Researcher: How does a nanobody grip a site made largely of strands, where exposed backbone and small hydrophobic patches lie among polar and positively charged side chains? The target is a DUF1659 domain-containing protein from Aneurinibacillus.

Target sequence: MSIVTAPESAQLVLVLQDGVDVKGNPRIKRRKLGPIRAAASSQEVYDTASAIASLQSLSFLRAEQVVQTQIEQG

Starting nanobody: QVQLQESGGGLVQAGGSLRLTCALSERISRSSYLGWFRQPPGKEREFVASLLSANDNQHYTDSVKGRFTISRDNAENTLYLQMNSLKTEDTAVYYCAAILNLLDGDNPTYDYWGQGTQVTVSS

Folding the sequences together gives this model.
């Protein structure tokens, strides 16, 4: 018996800073940019996110790739 | 356990300059968010300046823009506040503070604080 996994989907998320609040804490905003290949390399993900971040005024903090993996008995 | 230690405070005449230093016991990473705060006599602690380590993006309270500069030195694990054109209303205890890792959470707050260094600006 073997367990089989395969990535089913991946979501690209742009994490931004929208200034600071009145107490000086950074305000964090997350934008879901849409599906990407689950097998996309970290460099491809970063390059895509960075390009999109350059089209808007909020400070770019990082890209996140959220991968949902289906795990089943094969 | 993270420790922050301020130094560089003192007595200075209006129009003068001081450079505050904050030594951190933990390595400053690209995920770190660093800040300076101050507590004037008889008032609540207030935000002065902040810096994102990853890209040096900086924020300042309006009353210090153009006079104060926040900066850091990762090799020395040190945060700085250069204070120029000092005014008597800048008199306060100055604190450095840190969020060591911005990777978690939507509402980050400063987790670590120094003990403070006194800055007194005389007319």
């Amino acid at each position: 018996m073997s367990i089989v996994t395969a990535p089913e989907s991946a979501q690209l998320v742009l994490v931004l800073q929208d200034g600071v609040d009145v107490k000086g804490n950074p305000r964090i905003k997350r934008r879901k940019l849409g599906p990407i290949r689950a097998a996309a390399s970290s460099q491809e993900v970063y390059d895509t996110a960075s390009a999109i971040a350059s089209l808007q005024s909020l400070s770019f903090l990082r890209a996140e790739q959220v991968v949902q993996t289906q795990i089943e008995q094969g | 356990q993270v420790q922050l230690q301020e130094s560089g405070g003192g007595l200075v005449q209006a129009g003068g300059s001081l450079r505050l230093t904050c030594a951190l016991s933990e390595r400053i990473s690209r995920s770190s968010y660093l800040g300076w705060f101050r507590q004037p006599p008889g008032k609540e602690r207030e935000f002065v300046a902040s810096l994102l380590s990853a890209n040096d993006n900086q924020h300042y309270t309006d009353s210090v823009k153009g006079r104060f500069t926040i900066s850091r030195d990762n090799a020395e694990n040190t945060l700085y506040l250069q204070m120029n054109s000092l005014k008597t209303e800048d008199t306060a205890v100055y604190y450095c503070a840190a969020i060591l890792n911005l990777l978690d959470g939507d509402n980050p707050t400063y987790d670590y604080w120094g003990q403070g260094t006194q800055v007194t600006v005389s007319s």

Modeller: It has to cover the nonpolar patches without stranding polar groups. Everything said here about binding comes from computed structures, not measurements. Numbering runs sequentially along each chain, with no antibody scheme. Each variant is built on the incumbent, the best design so far, and every swap is in the binder.

Researcher: What does T109I do in CDR3?

Modeller: Predicted binding is essentially unchanged. Threonine and isoleucine both rest against the target's N25, so the hydroxyl seems dispensable and the extra nonpolar surface earns nothing. The starting design stays the incumbent.

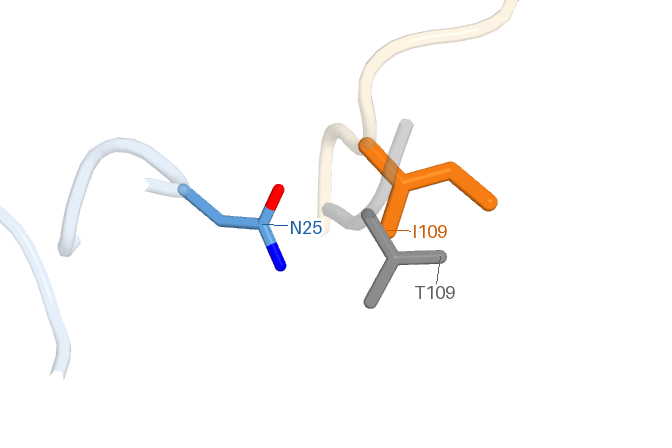
T109I beside the target's N25, with the old side chain gray, the new one orange and target residues blue. Dashes in these pictures mark polar contacts in a single prediction; the text counts only contacts that most of the models share.

Researcher: And S50F, in CDR2?

Modeller: Predicted affinity is lower, and the swap is dropped. Serine only grazes the target's V20, and with phenylalanine the complex cannot be placed reliably. There may be no room for a ring.

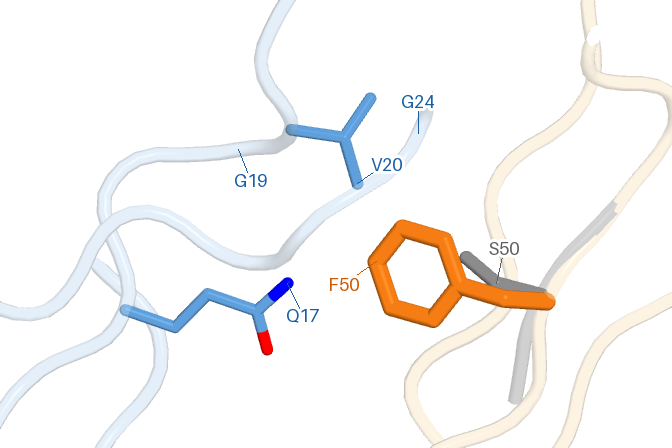
S50F laid onto the earlier design's pose, with the target's Q17, G19, V20 and G24.

Researcher: How does I99F fare in CDR3?

Modeller: It reduces predicted binding, so I99 stays. Isoleucine lies against the target's P26, whereas the variant has no dependable docking arrangement. Aromatic rings often pair well with proline, but this spot may not accommodate one.

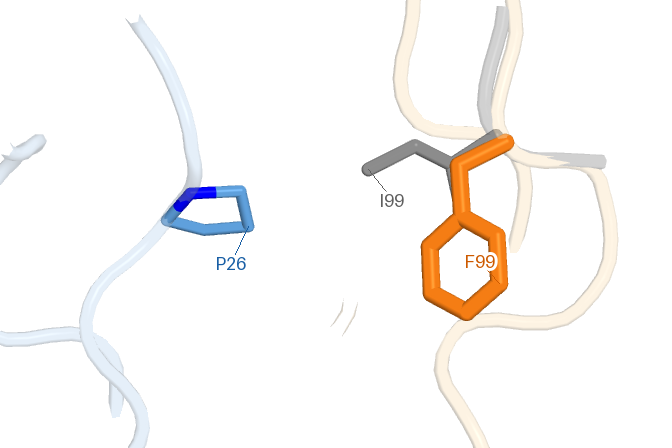
I99F with the target's P26.

Researcher: What about D106V, also in CDR3?

Modeller: Predicted binding holds about level. Aspartate forms a salt bridge with the target's R30, while valine merely brushes the target's I28, and the binder's P108 loses its own contact with I28. The bridge seems to add little net benefit here, perhaps because water competes for both charges. The incumbent stands.

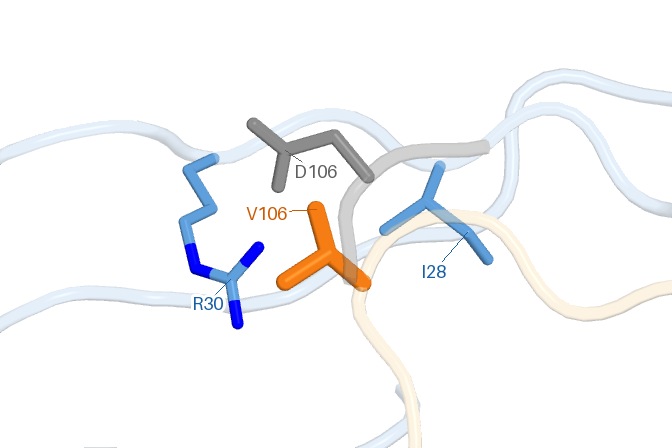
D106V with the target's I28 and R30.

Researcher: Suppose Y33N in CDR1 comes with P108F in CDR3.

Modeller: The pair lowers predicted affinity and is discarded. Y33 hydrogen-bonds to the target's Q17 and lies against Q17 and P26, while P108 nestles against the target's P26 and I28. The variant's placement is uncertain. Losing an aromatic ring or a loop-stiffening proline could each be costly, and I cannot separate them.

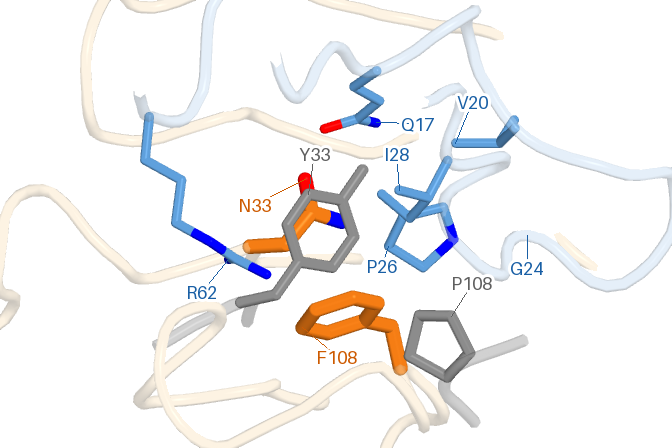
Y33N and P108F with the target's Q17, V20, G24, P26, I28 and R62.

Researcher: And Y33F by itself?

Modeller: Predicted binding is much the same, so tyrosine remains. Phenylalanine gives up the hydrogen bond but still covers the target's Q17 and P26, and reaches V20. Elsewhere, the binder's N55 gains a hydrogen bond to the target's S59, and its Y110 settles against the target's G24. The hydroxyl appears optional, though those gains could mask a cost.

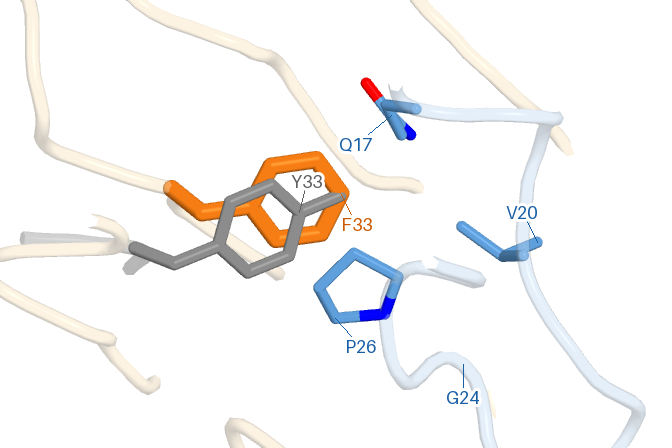
Y33F with the target's Q17, V20, G24 and P26.

Researcher: What happens with L103G and Y110Q together in CDR3?

Modeller: Predicted binding is reduced, and neither is kept. In the incumbent, L103 leans on the target's R62 and Y110 hydrogen-bonds to the backbone of the target's G24. The variant yields no trustworthy arrangement. Both swaps remove nonpolar surface, and glycine may loosen the loop, so either could be responsible.

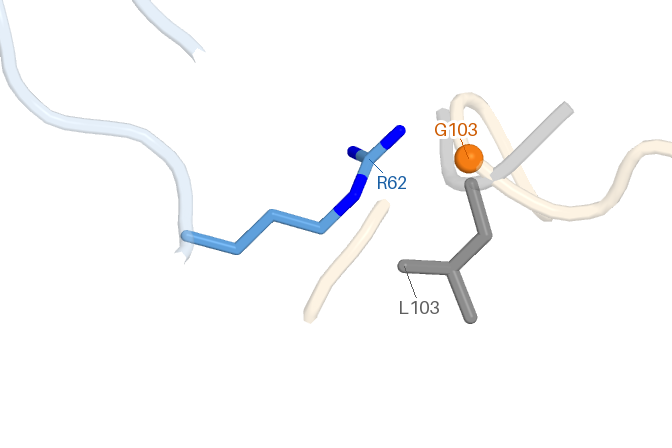
L103G laid onto the earlier design's pose, with the target's R62.

Researcher: How about D106L with Y110F?

Modeller: They leave predicted affinity about where it is. L106 replaces the salt bridge to the target's R30 with a backbone hydrogen bond. F110 loses the bond to the target's G24, but lies against N25 and makes a backbone hydrogen bond there. These look like even trades, and the incumbent is retained.

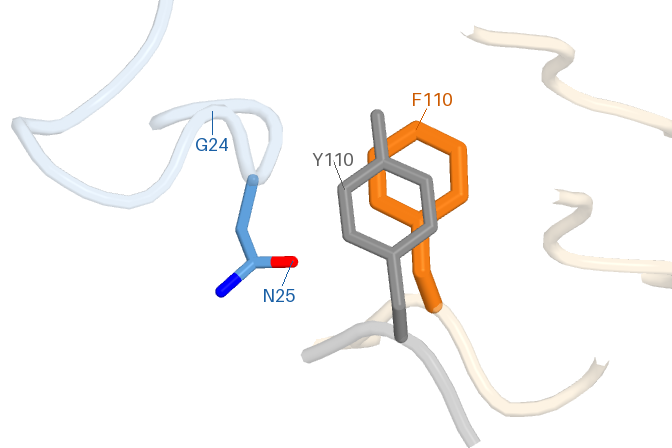
Y110F with the target's G24 and N25.

Researcher: What does N55D do in CDR2?

Modeller: Predicted binding is improved. Asparagine only skims the target's F60, whereas aspartate hydrogen-bonds to the target's S59. A carboxylate is a stronger acceptor than an amide, which plausibly suits this loop serine. This variant becomes the incumbent.

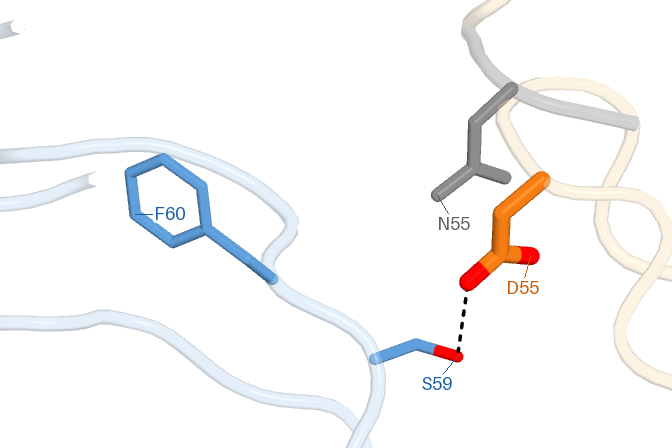
N55D with the target's S59 and F60.

Researcher: On that background, what about S50V?

Modeller: Predicted affinity is far lower, so serine stays. Its light touch on the target's V20 gives way to a complex with no reliable placement. Valine is only modestly larger, which suggests that space is tight or the hydroxyl matters.

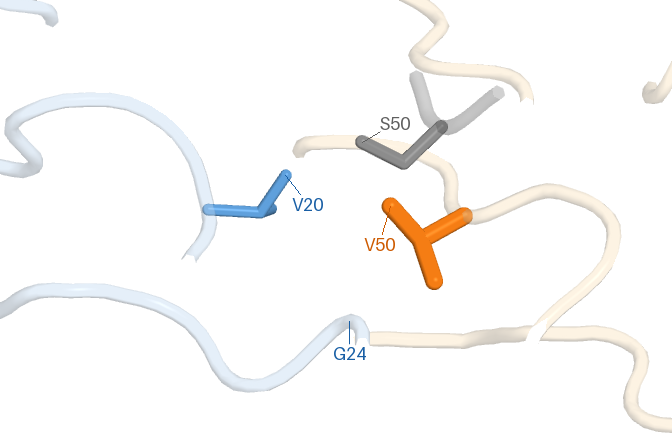
S50V with the target's V20 and G24.

Researcher: And S50K combined with T109I?

Modeller: Predicted binding is sharply reduced, and both are dropped. S50 borders the target's V20 and T109 rests on its N25, but the variant's contacts are too uncertain to read. Since T109I alone is neutral on the starting design, I suspect the long, charged lysine, though it is not tested separately.

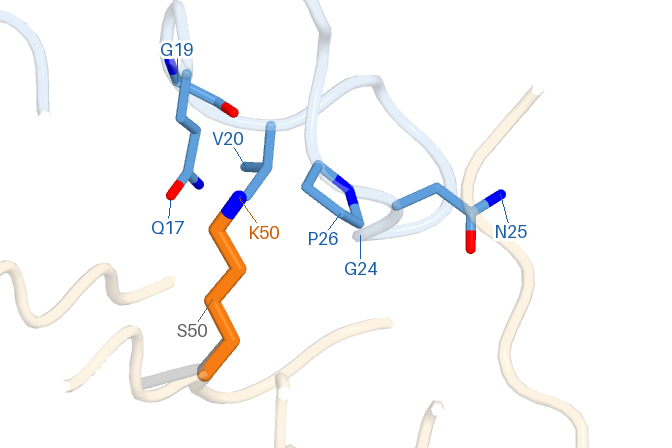
S50K laid onto the earlier design's pose, with the target's Q17, G19, V20, G24, N25 and P26.

Researcher: What comes of I99L?

Modeller: Predicted affinity is lower, and isoleucine is retained. Both isomers sit against the target's P26, so the contacts do not explain it. Taken with I99F, it suggests that isoleucine's branching near the backbone fits this position or steadies the loop.

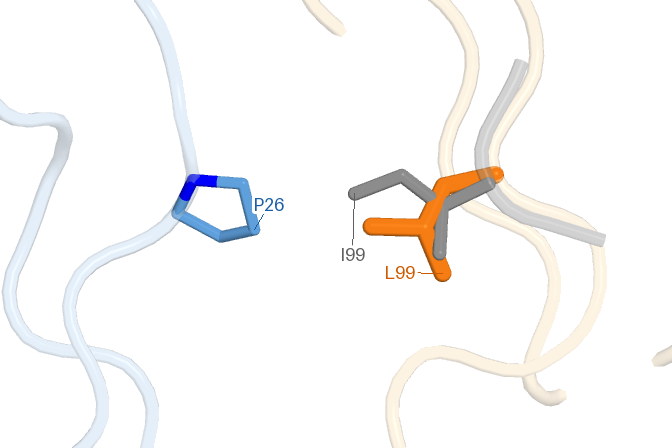
I99L with the target's P26.

Researcher: How does D104R fare in CDR3?

Modeller: It gives higher predicted affinity and is carried into the incumbent. Either side chain makes only glancing contact with the target's R62, and the binder's L52 loses its contact with the target's L61. That does not account for the gain, and charge alone would favor aspartate near an arginine. An effect on loop shape is possible.

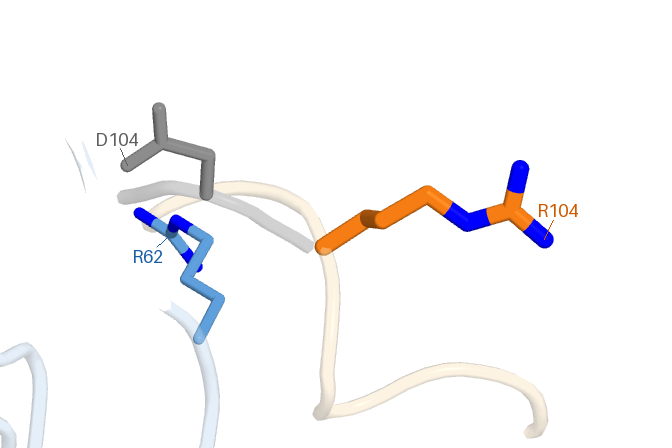
D104R with the target's R62, the old binder laid onto the new pose.

Researcher: What about Y110F alone?

Modeller: Predicted binding is effectively unchanged, so the incumbent keeps tyrosine. In this design Y110 just brushes the target's G24 and N25. Phenylalanine does likewise and also skims P26, so the hydroxyl seems to contribute little.

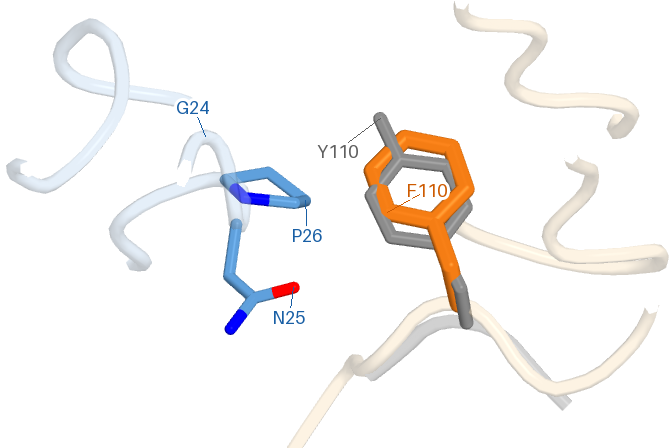
Y110F with the target's G24, N25 and P26.

Researcher: And Y33L?

Modeller: Predicted binding is greatly reduced, and the swap is rejected. Leucine keeps the target's P26 but loses Q17 entirely. The binder's G105 and D106 also lose their backbone hydrogen bond and salt bridge to the target's R62. New contacts from the binder's F47, L52 and L103 to the target's K23, L61 and R62, respectively, do not compensate. Since phenylalanine is tolerated, I infer that a broad ring spanning Q17 and P26 is what counts.

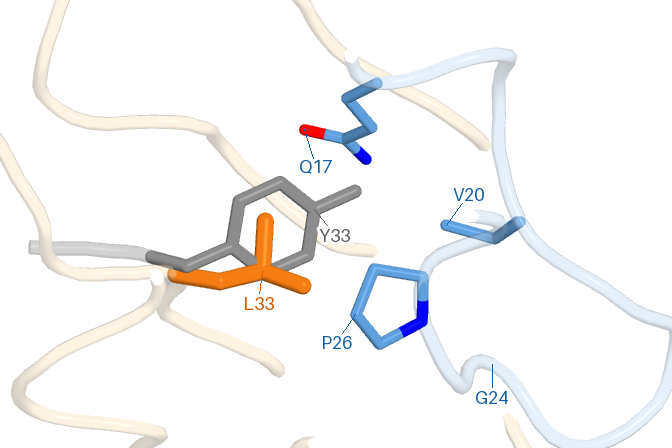
Y33L with the target's Q17, V20, G24 and P26.

Researcher: What do S32N in CDR1 and Q58T in CDR2 do together?

Modeller: Predicted binding is improved, and both join the incumbent. Neither position touches the target consistently, before or after, so contacts offer no explanation. They may help position the neighboring Y33, N57 and H59 of the binder, but neither swap can be credited individually.

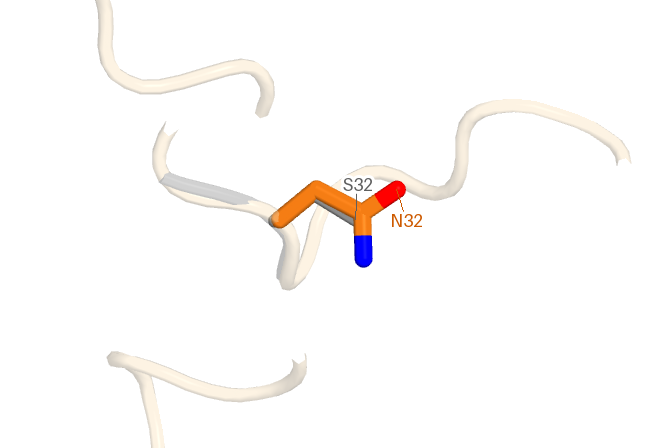
S32N, with no target residue close enough to be drawn.

Researcher: What if position 55 reverts, with D55N?

Modeller: Predicted affinity is lower, so aspartate stays. The hydrogen bond to the target's S59 fades to a slight touch. The binder's G105 loses its bond to the target's R62, and D106 loses its salt bridges to R30 and R62, although T109 and Y110 gain contact with the target's N25. This agrees with N55D and suggests that the aspartate helps seat the wider interface.

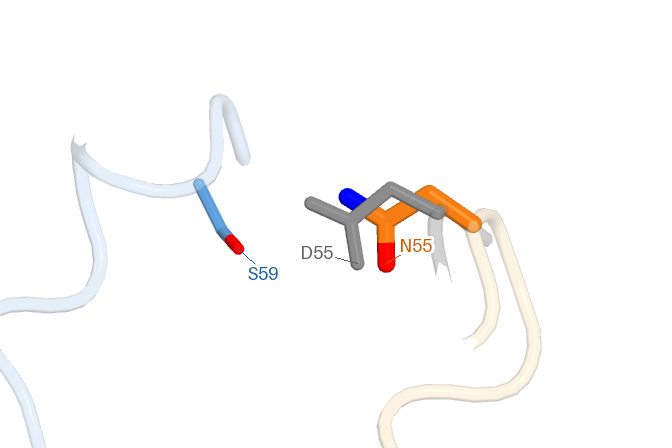
D55N with the target's S59.

Researcher: And Y110R?

Modeller: Predicted affinity is much lower, and the incumbent stands. Tyrosine touches the target's G24 and N25 only lightly, yet with arginine no convincing complex emerges. Given the outcomes with phenylalanine and the glutamine-containing pair, the ring may support CDR3's shape. Positive charge near the target's K23 could also be unfavorable.

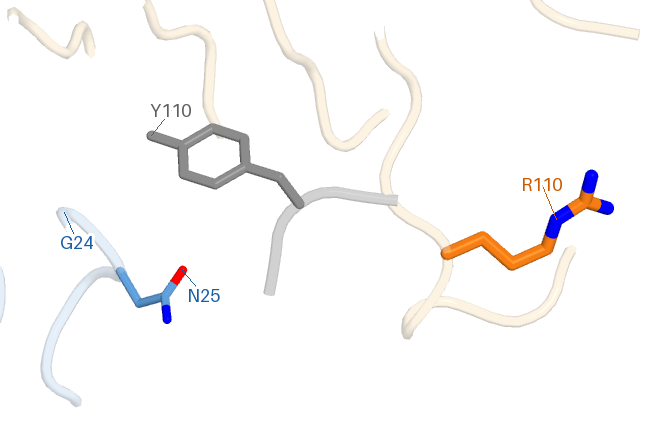
Y110R laid onto the earlier design's pose, with the target's G24 and N25.

Researcher: Which design is best overall?

Modeller: The one carrying S32N, N55D, Q58T and D104R. Its predicted binding is greatly improved over the start, and its interface is modelled with confidence.

Final nanobody: QVQLQESGGGLVQAGGSLRLTCALSERISRSNYLGWFRQPPGKEREFVASLLSADDNTHYTDSVKGRFTISRDNAENTLYLQMNSLKTEDTAVYYCAAILNLLRGDNPTYDYWGQGTQVTVSS

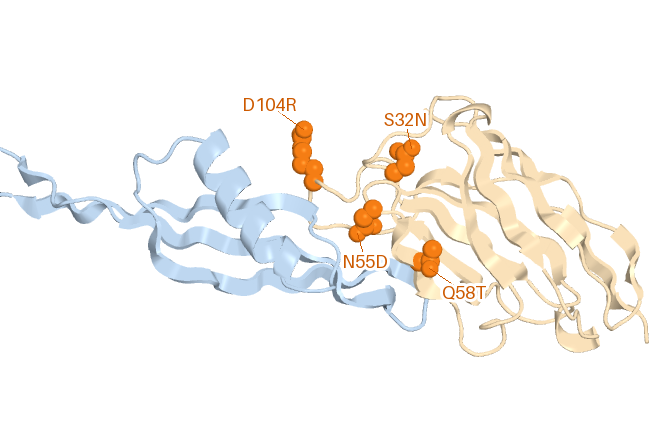
The final complex, with the target pale blue, the binder pale orange and side chains that differ from the start as orange spheres.

Researcher: So what does this target want from a binder?

Modeller: The predictions favor close-fitting nonpolar cover around the target's P26, supplied by the binder's Y33, I99, L102 and P108. Position 33 prefers an aromatic ring that also reaches the target's Q17, and 99 prefers isoleucine. The binder's F47 and H59 cover the target's V20, and L102 and L103 cover its L61, although these lack individual tests.

On the polar side, they favor aspartate at 55, which joins N57 in hydrogen-bonding to the target's S59. The backbone at binder positions 103 and 105 bonds to the target's R62, and D106 pairs with R30 and R62, though that charge is replaceable in the starting design. They also favor R104 and the N32 and T58 pair, for reasons the contacts leave open.

The swaps they disfavor are larger side chains in place of S50, leucine or phenylalanine at 99, and loss of the aromatic ring at 33 or 110. Even a residue that hardly meets the target, like S50 or Y110, can be costly to replace.